The target is a bacterial nucleic acid-binding protein.

Target sequence: MIIISDTSPLSSLALVGYLSILKDIYTNVIIPQAVANELANLTEEDIRIKATLSLEWIQVQQATNLELVACLRNEYNLDLGEAEAIALAWELKADELLIYERLGRREAVRLGLSITGILGVLLIAKNRGLVSKVKPIMESLISQANFRISHQLYEEVLQTANELD

Starting binder sequence: MKTIELTQRQAIILYLLLAEVYDKYIDEDNDDDEEYIMVLEYLMVALIKTFGLNKSEEELKEEARQ

All structures and binding effects described here are computed predictions, not experimental measurements.

The first mutant combines D27L in the binder's first helix with E34K and V45L in its second, and it ranks lower than the starting design, our parent sequence. In the parent, D27 forms a salt bridge with target R106, E34 pairs with target R102 and R105, and V45 rests on target V109. The mutant has no reliable docked pose. Removing acids and placing a lysine among arginines probably spoils the charge match, though no single mutation can be blamed.

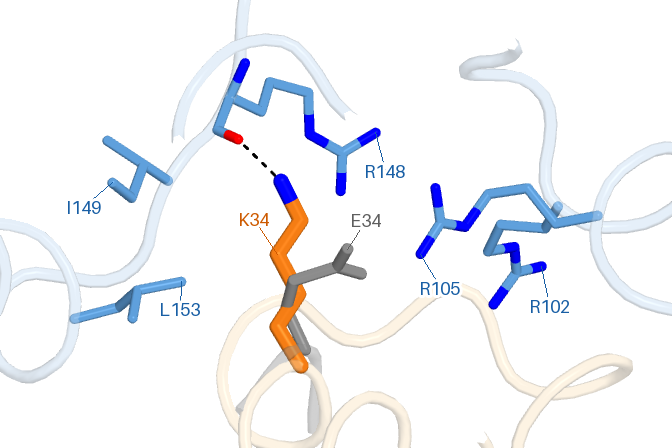
E34K near target R102, R105 and L153, with the old side chain in gray, the new one in orange and target residues in blue. Here and below, any dashes link polar atoms that lie close in one sampled model; some don't hold up in repeat predictions, and the text doesn't count them.

M38F, in the second helix, ranks about level with the parent sequence. The methionine lies against target L153, and the phenylalanine extends that contact to L123 and V157. Meanwhile binder E34 trades its arginine salt bridges for hydrogen bonds to target S150, so gains and losses may cancel. The methionine stays.

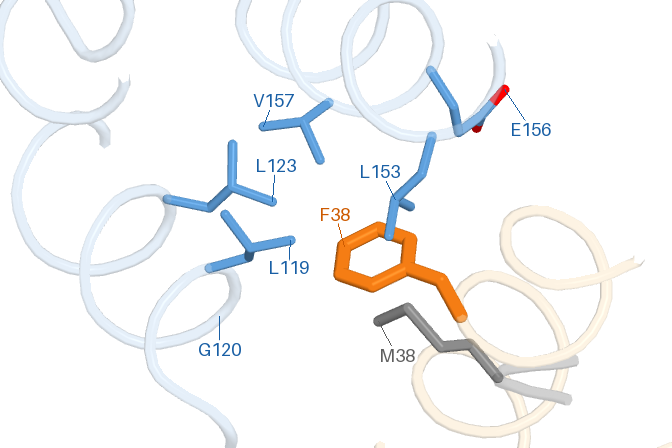
M38F with target L123, L153 and V157.

With I48Q, the score is essentially unchanged. Isoleucine on the second helix sits against target G112, whereas glutamine hydrogen-bonds to the backbone of target V109. A polar contact can apparently stand in for the nonpolar one, but it brings no advantage and is not kept.

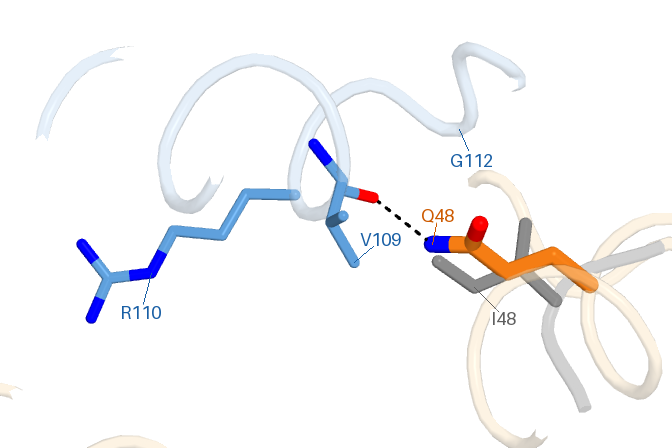
I48Q beside target V109, R110 and G112.

D31A, at the start of the second helix, is neither superior nor inferior by the score. Alanine gives up the salt bridge to target R148 and only grazes R102 and S150. Elsewhere, binder D27 lets go of target R106 while binder E57 pairs with target R110. The D31 bridge looks dispensable, although the parent sequence retains it.

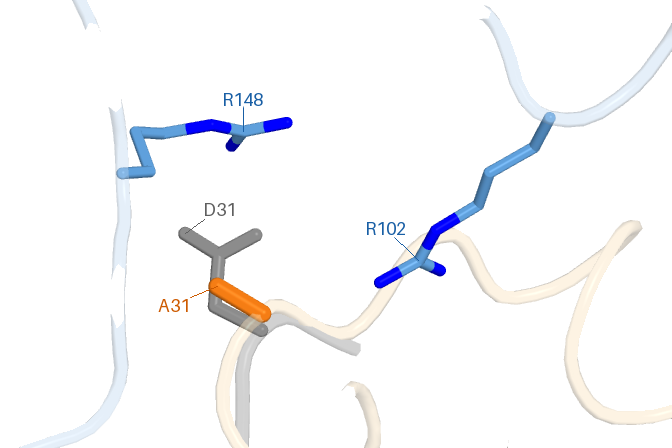
D31A with target R102 and R148.

V45R ranks lower than the parent sequence. The valine makes a compact hydrophobic contact with target V109, and with arginine in its place the binder cannot be docked with confidence. A long, positive side chain is probably ill suited to a nonpolar spot on an already basic surface.

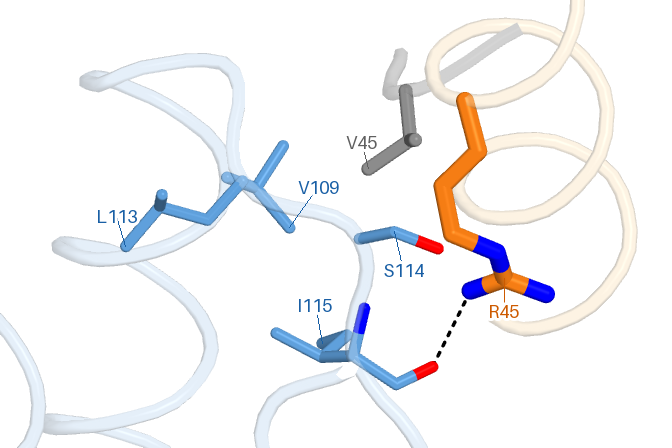
V45R near target V109, L113, S114 and I115.

In the first helix, Y22W leaves the ranking about where it was. Tyrosine leans on target R106 and hydrogen-bonds to its backbone, while tryptophan covers R106 and V109 without that bond. The binder shifts, so that its I26 and D27 lose their contacts and its E28 engages target R102 and R106. This looks like an even exchange, and tyrosine is retained.

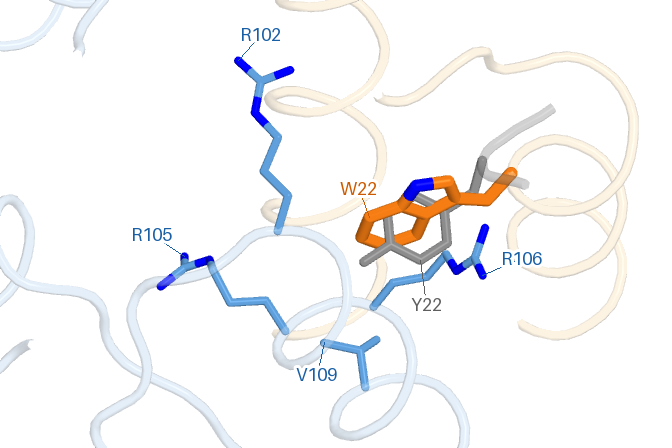
Y22W with target R102, R105, R106 and V109.

The Y15F mutant also ranks alongside the parent sequence. This first-helix tyrosine only brushes target V109 and R110, and phenylalanine makes no lasting contact. The hydroxyl seems to contribute little, and the mutation is not carried forward.

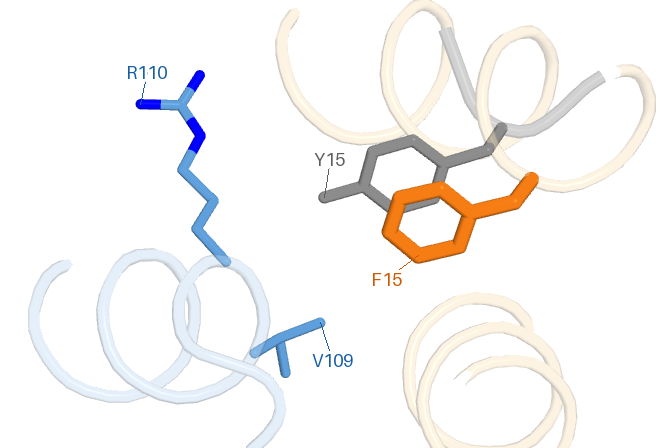
Y15F with target V109 and R110.

Together, D23S, D31L and E41F are inferior by the score. They remove the acids that pair with target R110, R148 and R105, respectively, and no dependable pose remains. Binder E41 also fits against target V109 and I115, where a rigid ring may be awkward. Since losing the charge in D31A is tolerated, suspicion leans toward the other mutations, but none is tested alone.

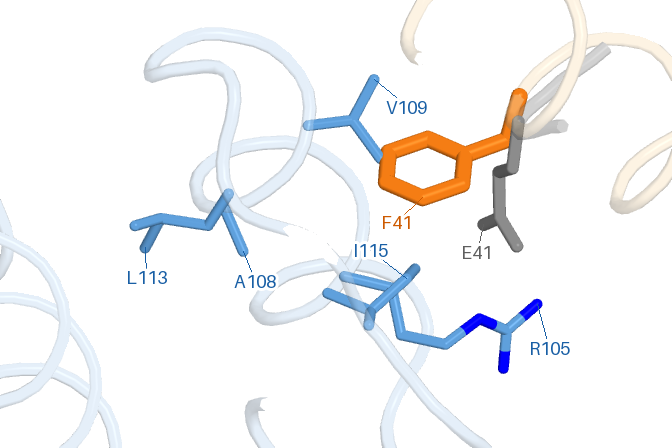
E41F, superimposed on the parent's pose, near target R105, V109 and I115.

Y22D drops the binder lower in the ranking. The ring that lay against target R106 is gone, and the binding geometry becomes uncertain. Given that tryptophan is tolerated, this position seems to need a broad surface against the arginine, which a short acid cannot supply despite its complementary charge.

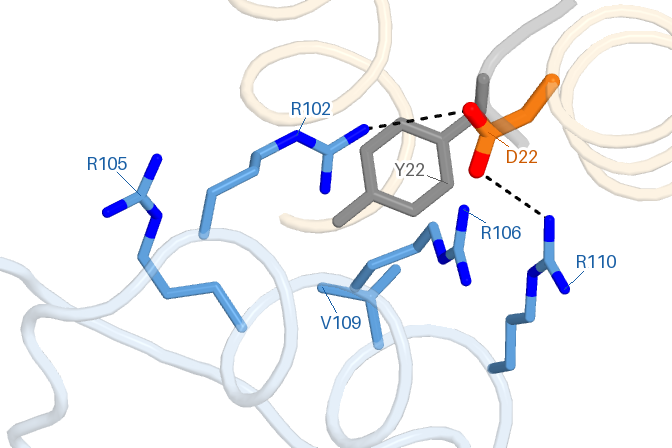
Y22D near target R106, V109 and R110.

D32S makes no appreciable difference to the score and is left behind. Early in the second helix, the aspartate just reaches target S150, and serine is similarly tenuous against S150 and Q152. Binder I48 picks up a contact with target R110, to no evident benefit.

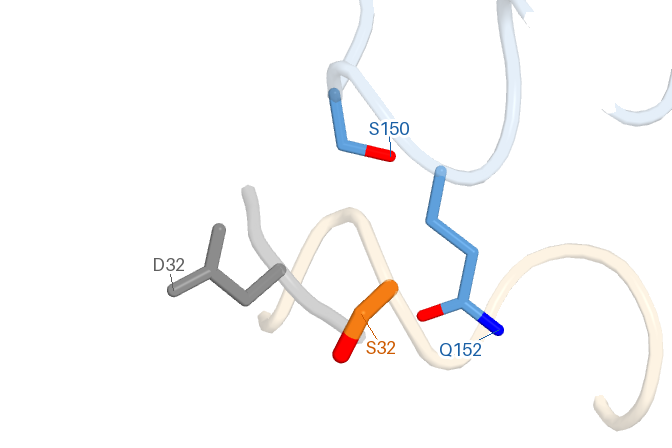
D32S with target S150 and Q152.

Y25L ranks far higher, and this mutant becomes the parent sequence. Neither tyrosine nor leucine at this first-helix position makes a persistent contact with the target, so the contacts do not explain the gain. Leucine favors helices and might improve the binder's own packing, but that is conjecture.

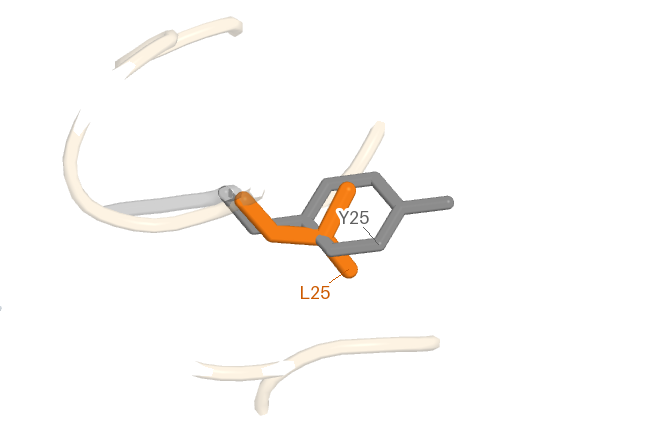
Y25L, with no target residue close enough to be drawn.

Against the new parent, the combination of D33E, E34L and K49S is far inferior by the score. All lie in the second helix, where D33 only skims target R102, E34 bridges to target R102 and R105, and K49 hydrogen-bonds to target S114. The mutant finds no convincing pose. Loss of the E34 charge is a plausible cause, although it cannot be separated from the other changes.

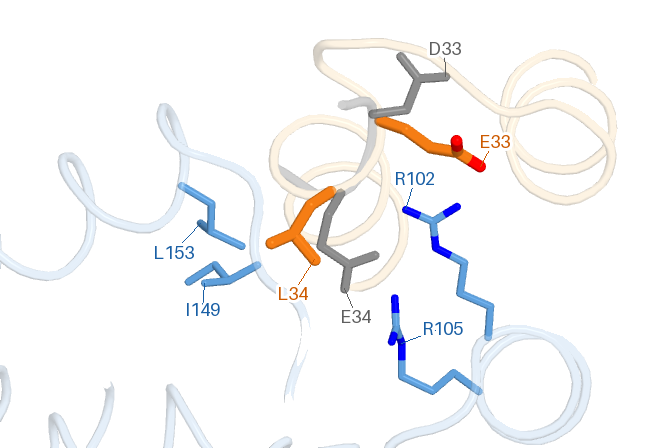
E34L and D33E, superimposed on the parent's pose, near target R102, R105 and L153.

I26T ranks lower than the parent sequence. Near the end of the first helix, isoleucine lies across target R102 and R106. Threonine still touches R106 and adds a hydrogen bond to it, but no longer packs against R102. Arginine has a sizable nonpolar stem, and covering it appears to be worth more here than the new bond.

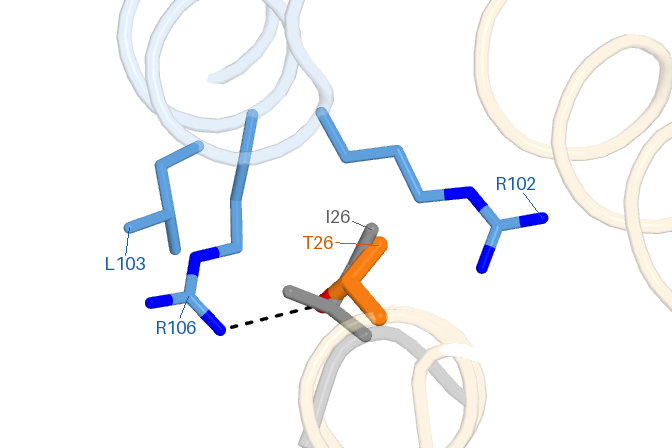
I26T with target R102, L103 and R106.

M38Q scores on a par with the parent sequence, which stays as it is. Glutamine loosens the methionine's contact with target L153 and only fringes R105, while binder E35 comes to rest against target E156. Taken with M38F, this suggests that the extent of packing at position 38 matters little.

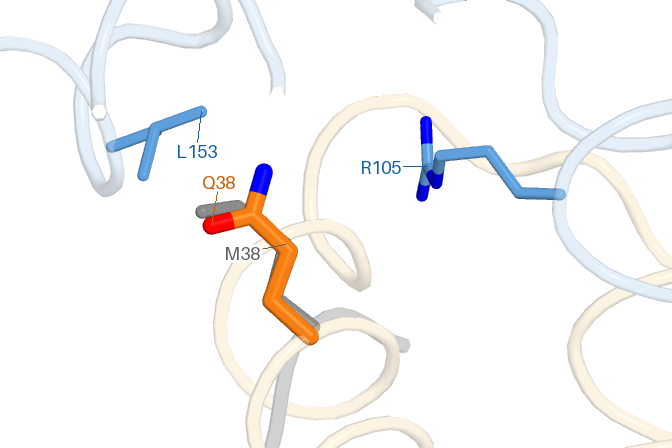
M38Q with target R105 and L153.

E35I is superior by the score and joins Y25L in the parent sequence. The glutamate, on the second helix, sits close to the like charge of target E156. Isoleucine instead settles against Q152 and L153 on that same target helix. The gain probably reflects relief of repulsion, added nonpolar contact, or both.

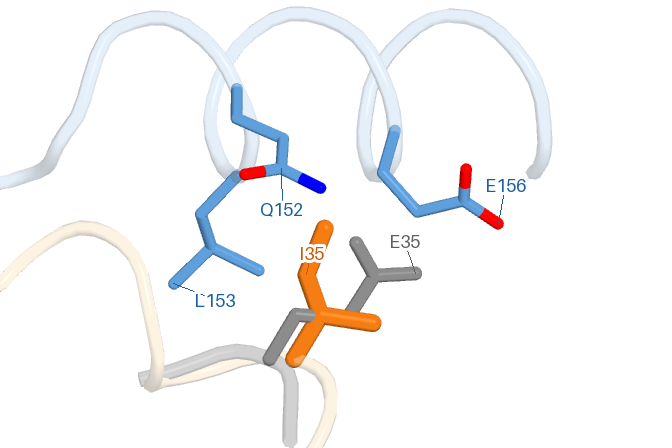
E35I beside target Q152, L153 and E156.

A mutant carrying I35E, V45N and I48K ranks far lower, and its placement on the target is unreliable. It restores the acid at position 35, makes the valine that touches target V109 and L113 polar, and puts a positive charge where isoleucine meets target G112. The reversion presumably costs something, but how the penalty divides among the mutations is unknown.

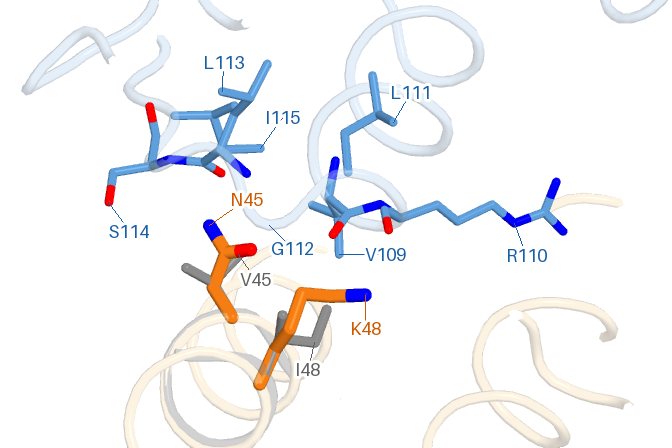
V45N and I48K, superimposed on the parent's pose, near target V109, G112 and L113.

Q10E ranks much the same as the parent sequence and is not adopted. Neither side chain at this first-helix position holds a contact with the target. Extra negative charge away from the interface seems to offer nothing, even against such a basic site.

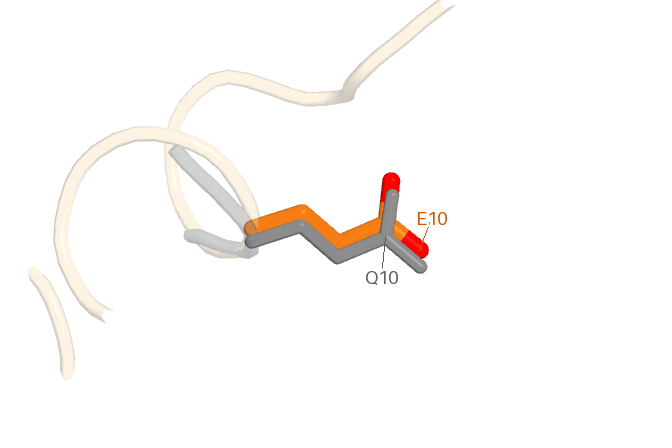
Q10E, with no target residue near enough to show.

The E34D mutant is inferior by the score. Glutamate forms salt bridges with target R102 and R105, whereas the shorter aspartate hydrogen-bonds to the side chain and backbone of target S150, still touching L153. Binder D23 also loses a salt bridge it makes to target R106 in this parent, and binder V45 slips from target L113 to S114. Charge alone appears insufficient, with glutamate's extra methylene helping it reach the arginines.

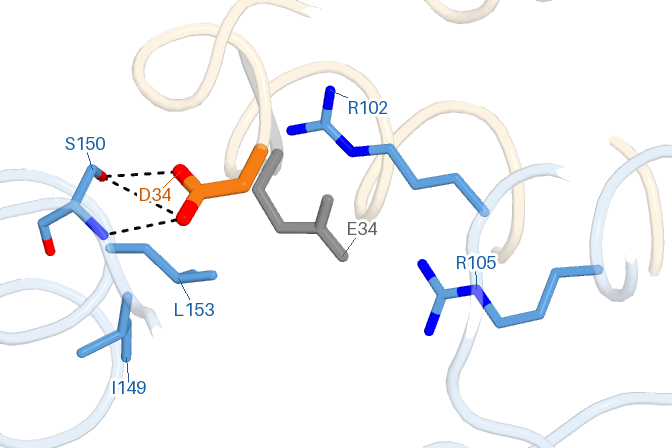
E34D with target R102, R105, S150 and L153.

L17I, M38Q and K49Q together rank higher than the parent sequence, and all are kept. Position 17, in the first helix, has no stable target contact before or after, and Q38 again makes only glancing contact with target R105 and L153. Q49 preserves the lysine's hydrogen bond to target S114 and adds one to the backbone of G112, while removing a positive charge. That could explain the gain, since M38Q alone is neutral in an earlier parent, but an internal effect of L17I or a joint effect cannot be excluded.

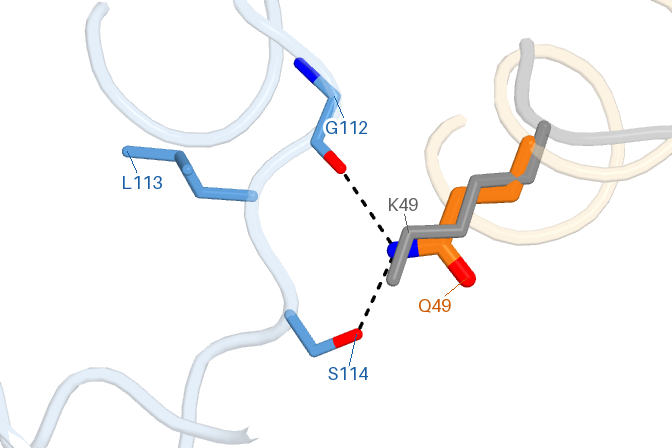
K49Q beside target G112, L113 and S114.

The best design overall carries L17I, Y25L, E35I, M38Q and K49Q. It ranks far higher than the starting binder, and its interface is predicted with confidence.

Final binder sequence: MKTIELTQRQAIILYLILAEVYDKLIDEDNDDDEIYIQVLEYLMVALIQTFGLNKSEEELKEEARQ

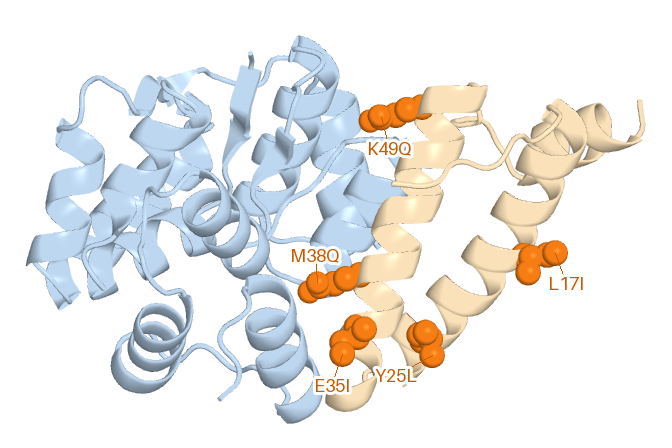
The whole final complex, with the target in pale blue, the binder in pale orange and side chains that differ from the start as orange spheres.

The predictions favor a binder that meets the target's arginine-rich helix with both acids and nonpolar surface. Binder E34 pairs with target R102 and R105, and glutamate is preferred there to aspartate. Binder D23, D27, D29 and E41 supply further salt bridges, though their individual worth is untested. Against the same arginines, an aromatic residue at binder position 22 and isoleucine at 26 outrank the smaller polar alternatives tried.

Along the binder's second helix, the favored pattern is isoleucine at 35 against target Q152 and L153, valine at 45 against target V109 and L113, and possibly a neutral hydrogen-bonding residue at 49 for the target loop at G112 and S114. Binder positions 31, 32, 38 and 48 tolerate the single substitutions tried, while leucine is strongly preferred to tyrosine at 25 despite making no steady target contact. For predicted binding, the things to avoid are an acid beside target E156, arginine at binder position 45, loss of the packing at binder positions 22 and 26, and combinations that strip acids away from the target's arginines.